# Mutational analysis of a minibinder against a Floricoccus lipocalin-like protein

The target was a lipocalin-like domain-containing protein from Floricoccus, possibly a single domain of it: MENFEGSNNWLIGSWYCQEWETSYSFSKNDDEWIMTDEDLGFNKNIIIESEDENQIIFASVKNGTRYIIEKVSNKEMKFQQVAKKGMLGMTNIVTFTKKK

The starting design was a 66-residue minibinder: EEALRKLLEDNLEEIKEEAKSVSQVKRAIEKFLKQWAGPGSIKSVRITVEKGNGYTINVEITFKPQ

Backbone model:
């Protein structure tokens, strides 16, 4: 068992969004979260900015972009990107589904 | 719109750092615009990327009328 189990294990793995034709994966290594763009091979170090039972907000360590994730089920989540504090911009809320 | 261009400019440095080819730079910019502009907001995009001592990137965006 890890230090804190259960609240975020459902997120680990690979996810696909048809609207964006984008695959992201999430992994955790020594308390470091990494979001990977599987299509480009780009990795982003992210940290949890806030979390509760059904929502996680990550922030990109490098540029401050925030990722708002809302759990729908173990295989479906709502996902939105929001610009760093002090900058305007956000994406639509889209649906990611877990890959096999 | 002006917010999208500023946001793209803010993200270009990360793209330049991660990309290993001109093709990856172009693909990353196209993906960024698809995600952040939303469906139907952009009329056309022209992306020019040249590699010399670093990446030279020019992005021309035409937005659809309201």
């Amino acid at each position: 068992m890890e230090n804190f189990e259960g609240s975020n294990n459902w997120l680990i793995g690979s996810w696909y969004c048809q609207e964006w034709e984008t695959s992201y994966s999430f992994s955790k290594n020594d308390d470091e979260w990494i979001m990977t763009d599987e299509d480009l091979g780009f990795n982003k170090n992210i940290i949890i900015e806030s979390e509760d039972e059904n929502q996680i907000i990550f922030a990109s360590v490098k540029n401050g972009t925030r990722y708002i994730i809302e759990k729908v089920s173990n295989k479906e989540m709502k996902f939105q990107q929001v610009a760093k504090k002090g900058m305007l911009g956000m994406t639509n809320i889209v649906t990611f589904t877990k890959k096999k | 719109e002006e917010a999208l261009r500023k946001l793209l400019e803010d993200n270009l440095e990360e793209i330049k750092e991660e990309a290993k080819s001109v093709s990856q730079v172009k693909r990353a910019i196209e993906k960024f615009l698809k995600q952040w502009a939303g469906p139907g907001s952009i009329k056309s995009v022209r992306i020019t990327v040249e590699k010399g001592n670093g990446y030279t990137i020019n992005v021309e965006i035409t937005f659809k009328p309201q």

The site spanned strands, loops and a short helical segment of the target. Binder helix 1 ran past target K44, K62, N63, K84 and M87. Helix 2 faced target L40, F42 and the acidic E21, D37 and D39, and placed binder W36 among target T65, Q81, V82, A83 and G89 to T91.

All structures, and all gains, losses and neutral effects reported here, were computed rather than measured. Each step was compared with the parent sequence, meaning the best design up to that point.

## The F42 patch and the face of helix 1

Step 1 introduced E18Q/Q24I/Y55F into the binder. E18 had rested against target F42, Q24 had hydrogen-bonded to the target L40 backbone, and Y55 had no steady contact. Predicted binding was enhanced, and the mutant became the parent sequence.

Q18 stayed on F42 and added a hydrogen bond to the target N43 backbone. Binder I24 and A19 also met F42, while F55 remained off the interface. Some contacts were lost, including the hydrogen bond from binder Q35 to target T22. An amide can donate a hydrogen bond where a carboxylate cannot, and isoleucine suits an aromatic surface, so both may have contributed.

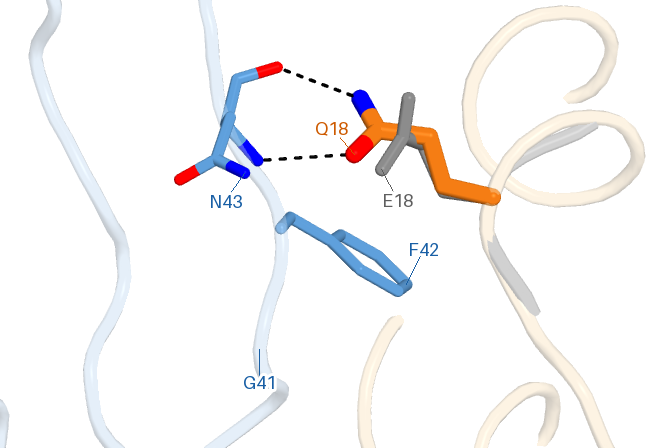
Binder mutation E18Q near target G41, F42 and N43, with the old side chain in gray, the new one in orange and target residues in blue. Each close-up shows one of several predicted models, with close polar atoms joined by dashes; only those that persist from model to model count as bonds in the text.

Step 2 shortened three helix 1 side chains with L7V/E14D/E17D. L7 had touched target A83 and M87, while E14 and E17 formed salt bridges with target K44 and K62, respectively. The binder carrying these mutations matched the parent sequence in predicted binding and was not kept. V7 retained only M87, D14 paired with both lysines, and D17 still reached K62. The flexible lysines probably accommodated the shorter acids.

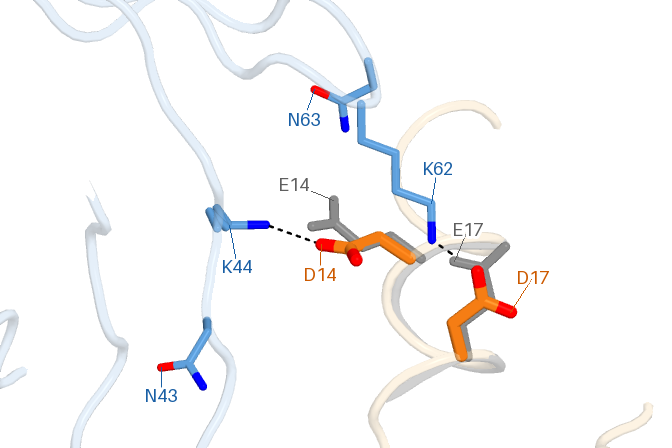
Binder mutations E14D and E17D with target N43, K44, K62 and N63.

Step 3 combined L7V/D10N/N11Q/R27M. Binder L7 had contacted target A83 and M87, D10 had formed a salt bridge with K84 and touched M87, and N11 had only grazed N63. Binder R27 had lain against target L40 and hydrogen-bonded to the D39 backbone. Relative to the parent sequence, the set made the predicted interaction stronger, and it was carried forward.

N10 exchanged the salt bridge for a hydrogen bond to the target N63 backbone while still resting on K84 and M87. The longer Q11 hydrogen-bonded to target T65, V7 kept M87, and M27 offered L40 a nonpolar partner. Binder Q35 also regained its bond to target T22. The new hydrogen bonds plausibly helped, although no mutation was tested alone.

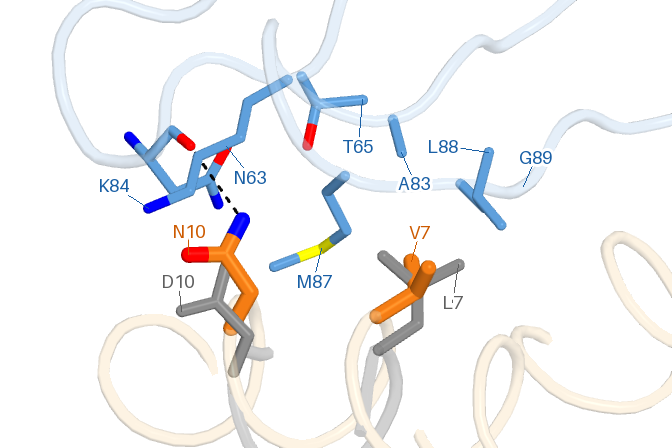
Binder mutations D10N and L7V with target N63, T65, A83, K84 and M87 to G89.

## Helix 2 and the acidic patch

Step 4 tested I15M/I24L/K31Q. Binder I15 had brushed target F42, I24 had packed against it, and K31 had touched T22 while forming salt bridges with D37 and D39. This set fell far below the parent sequence in predicted binding and was discarded. No reliable bound arrangement emerged, so new contacts could not be assigned. Removing the positive charge from between two aspartates was a likely cause, but altered packing at F42 could also have mattered.

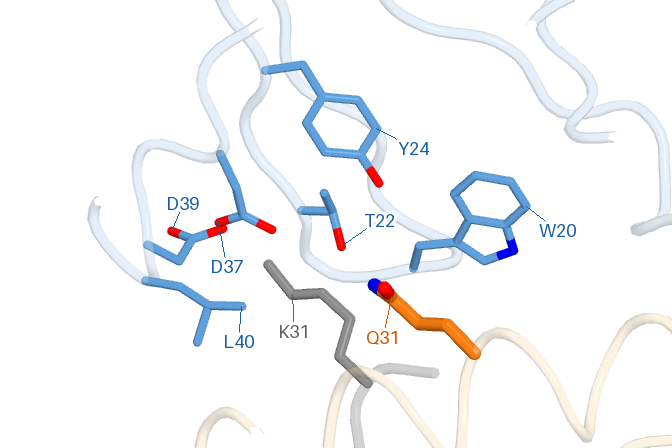
Binder mutation K31Q, overlaid on the earlier design's pose, with target W20, T22, Y24, D37, D39 and L40.

## Helix 1 and the interface periphery

Step 5 made E1N at the binder's N-terminus, where the glutamate had no steady target contact. Predicted binding was enhanced, and the mutant became the parent sequence. N1 made no steady contact either, so the contacts did not explain the gain.

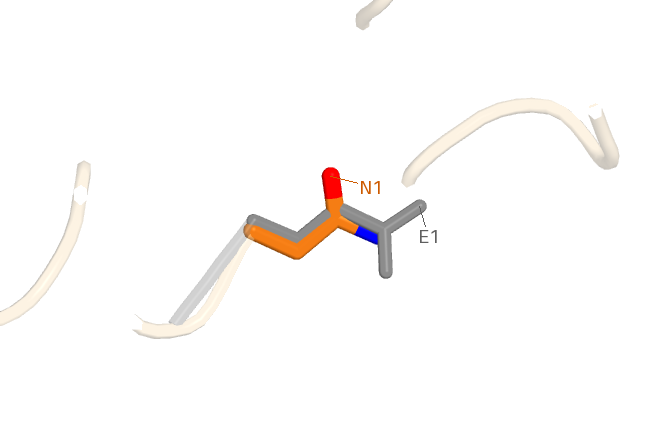
Binder mutation E1N, with no target residue close enough to be drawn.

Step 6 examined E14D alone. Binder E14 had lain against target K44 and formed a salt bridge with it. This binder was predicted to perform about as well as the parent sequence, which was retained. D14 kept the salt bridge and touched target K62, suggesting that either acid could serve here.

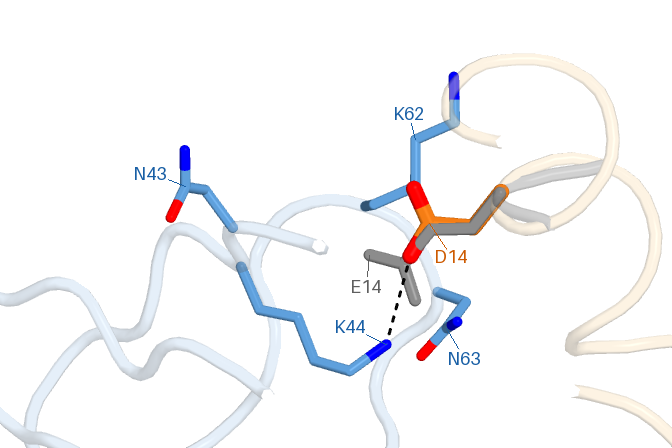
Binder mutation E14D with target N43, K44, K62 and N63.

Step 7 placed T62E in binder strand 2, at a position without steady target contact. The predicted interaction became neither stronger nor weaker, and the mutation was dropped. The glutamate likewise found no partner on the target.

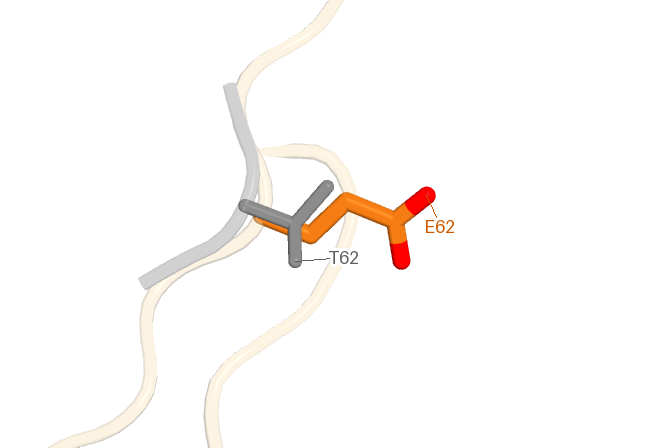
Binder mutation T62E, with no target residue within drawing range.

Step 8 introduced K6R, replacing a binder lysine that only skimmed target M87. The mutant stood level with the parent sequence in predicted binding and was not adopted. R6 made the same marginal contact, as might be expected of a similar long, basic side chain.

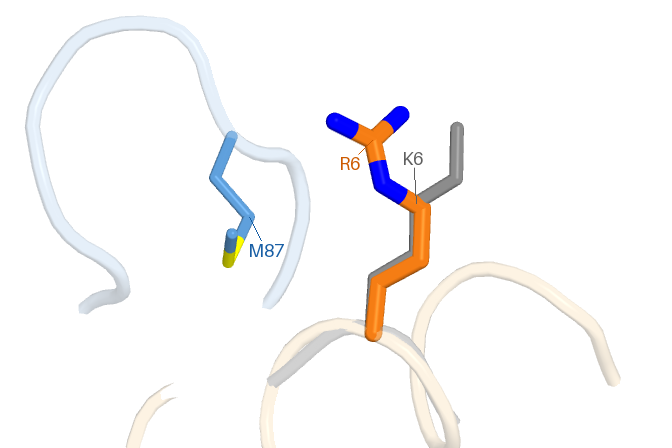
Binder mutation K6R beside target M87.

## Around F42 and N43

Step 9 applied Q11M/E14L/Q18R/A28V. Binder Q11 had hydrogen-bonded to target T65, E14 had paired with K44, Q18 had engaged F42 and the N43 backbone, and A28 had touched L40 and F42. Predicted binding was greatly diminished, and the parent sequence was retained.

M11 only grazed target N63, and L14 rested on K62 with no salt bridge. R18 kept the backbone hydrogen bond but left F42, while V28 kept F42 but left L40. Binder A19 also lost F42, although I15 gained it. Nonpolar residues at positions 11 and 14 could not supply the former polar interactions, which probably accounted for part of the decline.

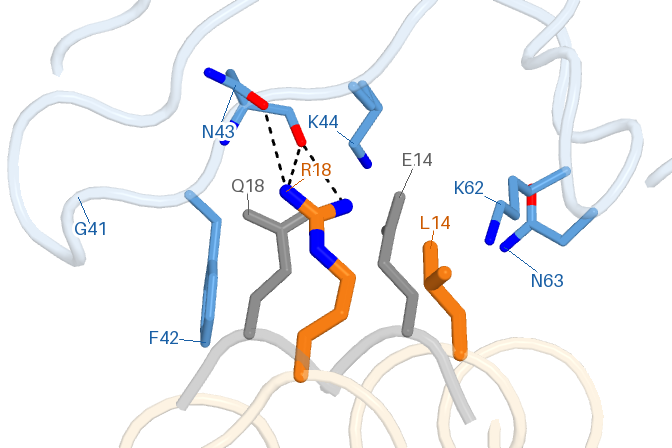
Binder mutations Q18R and E14L with target G41 to K44, K62 and N63.

Step 10 comprised N10Q/Q18K/A19L/I24Q. Binder N10 had bonded to the target N63 backbone and touched K84 and M87. Q18, A19 and I24 had all contacted target F42, with Q18 also bonding to the N43 backbone. The resulting binder underperformed the parent sequence in predicted binding and was set aside.

K18 and L19 preserved the contacts at their positions, but Q10 lost the N63 bond and Q24 left F42, barely reaching L40. Binder A28 lost both its partners, and E14 gave up the K44 salt bridge while gaining contact with F42. The longer amide at position 10 and the polar residue at position 24 may both have fitted less well.

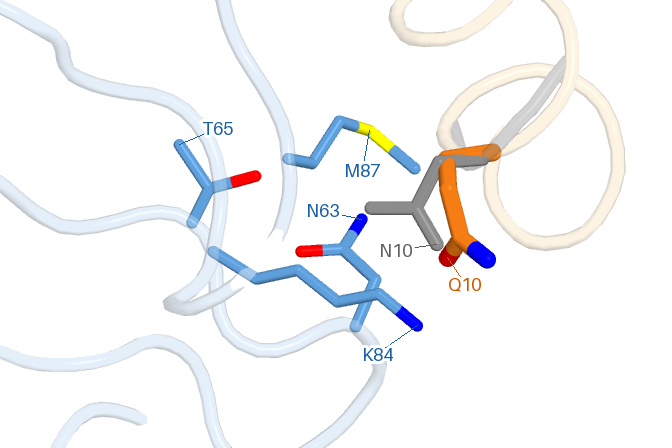
Binder mutation N10Q with target N63, T65, K84 and M87.

Step 11 combined Q18R/A19L/A28M/Q35S. Binder Q18, A19 and A28 had surrounded target F42, with Q18 also bonding to N43 and A28 touching L40. Binder Q35 had lain against target W20 and hydrogen-bonded to T22, Y24 and Q81. The predicted interaction was far weaker than that of the parent sequence, which was kept. The mutant could not be placed on the target with confidence. Serine was probably too short to sustain the Q35 network, and three larger side chains may have crowded F42, but these effects could not be separated.

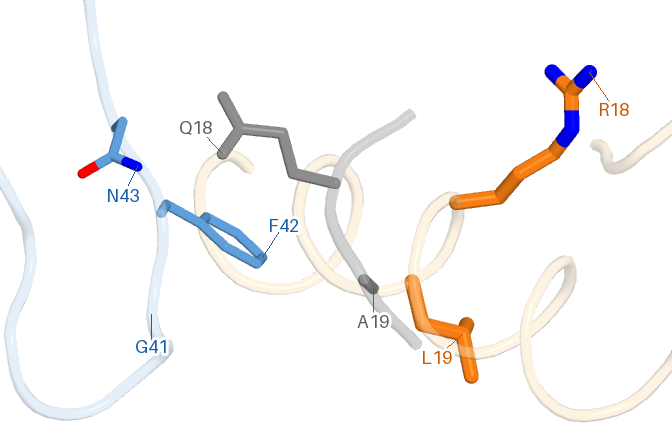
Binder mutations Q18R and A19L, overlaid on the earlier design's pose, with target G41, F42 and N43.

## The binder's outer surface

Step 12 introduced S44D in binder strand 1, where the serine had no steady target contact. In predicted binding the mutant tied with the parent sequence and was not kept. D44 also stayed clear of the target.

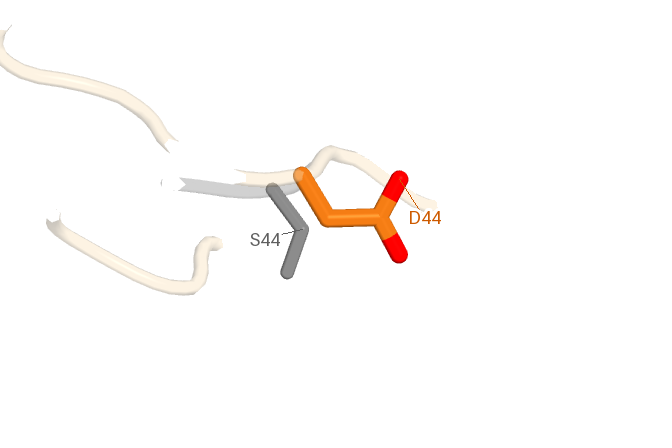
Binder mutation S44D, with no target residue near enough to show.

Step 13 reversed a charge on binder helix 2 with E30R. E30 had made no lasting contact with the target. Predicted binding was preserved, and the parent sequence was unchanged. Although adjacent to binder K31, R30 did not engage the target's acidic patch.

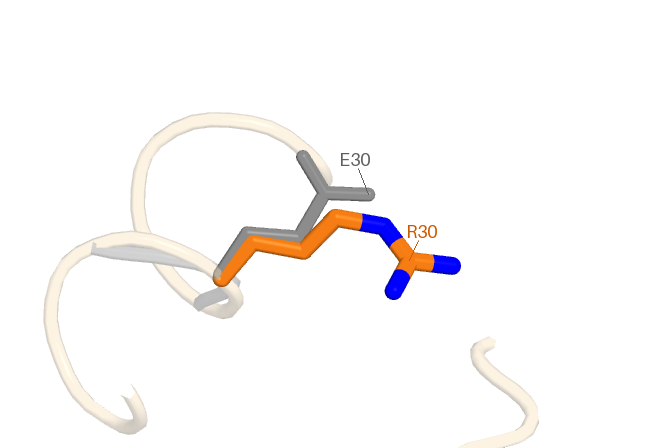
Binder mutation E30R, with no target residue in range.

Step 14 made N53E at a binder loop position outside the interface. This binder matched the parent sequence in predicted binding and was not taken forward. E53 formed no steady contact, which probably left its charge with little influence.

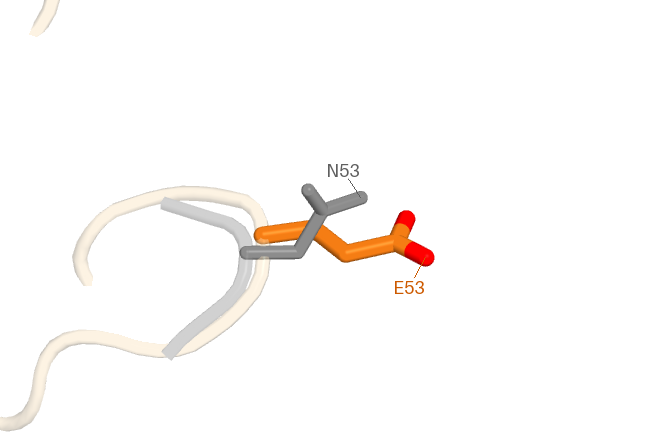
Binder mutation N53E, with no target residue close enough to appear.

## Helix 1 along K62, K84 and M87

Step 15 tested E13M at a binder position that had lightly touched target K62. The mutation left the predicted interaction about the same and was dropped. M13 had no steady contact, implying that the original one contributed little.

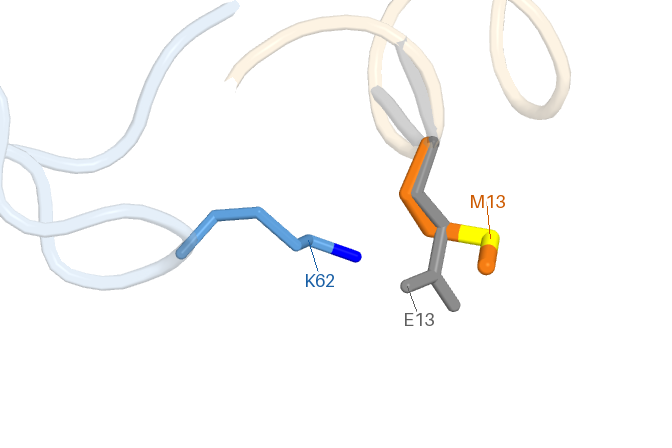
Binder mutation E13M near target K62.

Step 16 combined K6R/E17D/E60Q. Binder K6 had grazed target M87, E17 had formed a salt bridge with K62, and E60 lay off the interface. The set was comparable to the parent sequence in predicted binding and was not adopted. R6 settled against M87, D17 kept the salt bridge, and Q60 remained uninvolved. As in step 2, the shorter acid appeared sufficient at position 17.

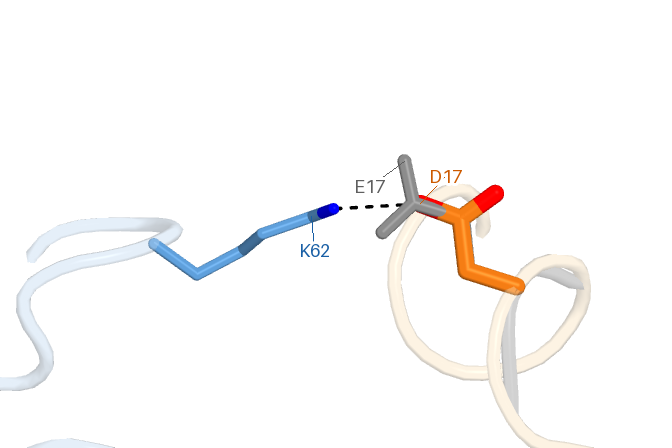
Binder mutation E17D with target K62.

Step 17 introduced V7L/N10E/Q11N/Q18N. Binder V7 had touched target M87, and N10, Q11 and Q18 had hydrogen-bonded to the target N63 backbone, T65 and the N43 backbone, respectively. Predicted binding was diminished, and the parent sequence was retained.

All three hydrogen bonds disappeared. E10 formed a salt bridge with target K84, N11 had no steady partner, and N18 kept only F42. L7 still met M87, while binder A3 lost target L88. Asparagine was probably too short at positions 11 and 18, and neither the salt bridge nor a new bond from binder E14 to target N63 appeared to compensate.

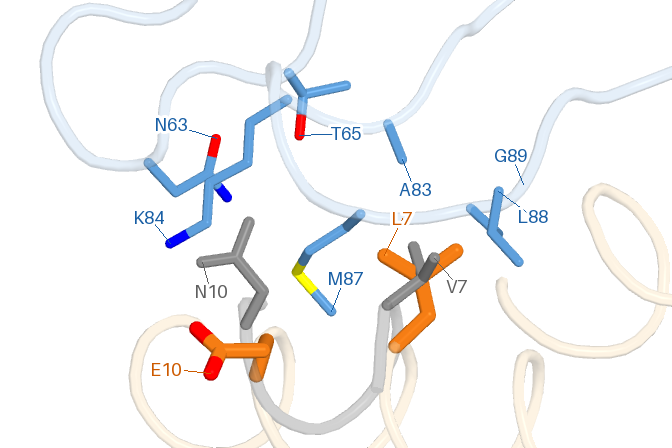
Binder mutations N10E and V7L with target N63, T65, A83, K84 and M87 to G89.

Step 18 made A3G, removing a binder methyl group that had rested on target L88. The mutant was predicted to bind about as well as the parent sequence and was not kept. G3 scarcely reached L88, suggesting that this contact was dispensable.

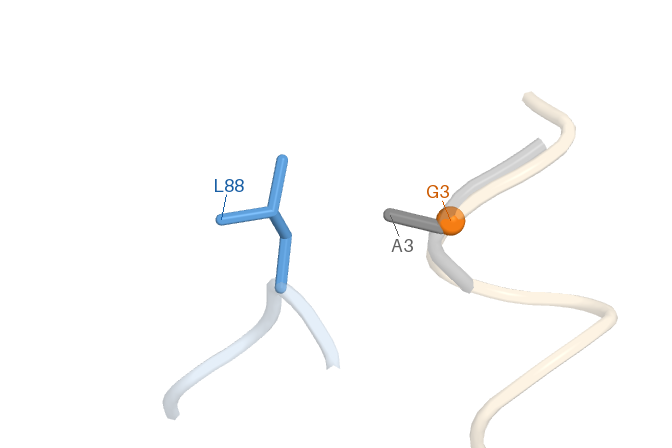
Binder mutation A3G beside target L88.

## The final design and the target's preferences

The best design arose from steps 1, 3 and 5 and carried E1N/L7V/D10N/N11Q/E18Q/Q24I/R27M/Y55F. Its predicted binding was far better than that of the starting design, and its interface was modelled with confidence.

Its sequence was: NEALRKVLENQLEEIKEQAKSVSIVKMAIEKFLKQWAGPGSIKSVRITVEKGNGFTINVEITFKPQ

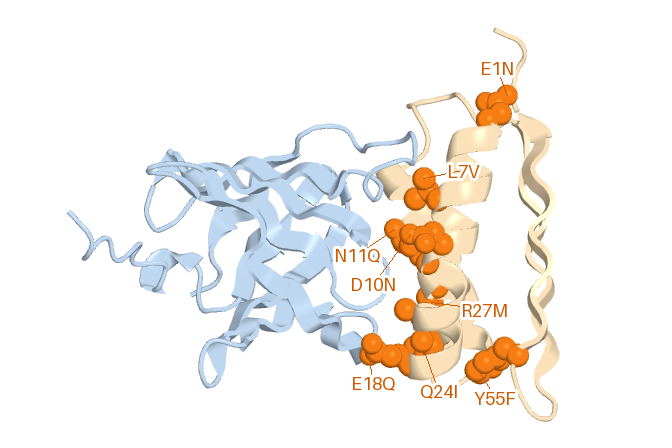
The final complex, with the target in pale blue, the binder in pale orange and side chains that differ from the start as orange spheres.

The predictions favored a nonpolar surface against target L40 and F42, formed by binder A19, I24, M27 and A28. They also favored amides of suitable length along helix 1: N10 for the target N63 backbone, Q11 for T65 and Q18 for the N43 backbone. These preferences were inferred from combined mutations rather than isolated ones. Binder positions 14 and 17 accepted either aspartate or glutamate opposite target K44 and K62, and V7 sufficed against target M87.

On helix 2, the predictions favored keeping binder K31 between target D37 and D39, and Q35 bonded to target T22, Y24 and Q81. Binder K34, paired with target E21, and the extensively packed W36 also carried the interface, but neither was varied.

The predictions argued against sets that removed the K31 charge, shortened Q35, enlarged A28, made position 24 polar or broke the helix 1 hydrogen bonds. Mutations away from the interface were generally neutral in the predictions, apart from the unexplained gain with E1N.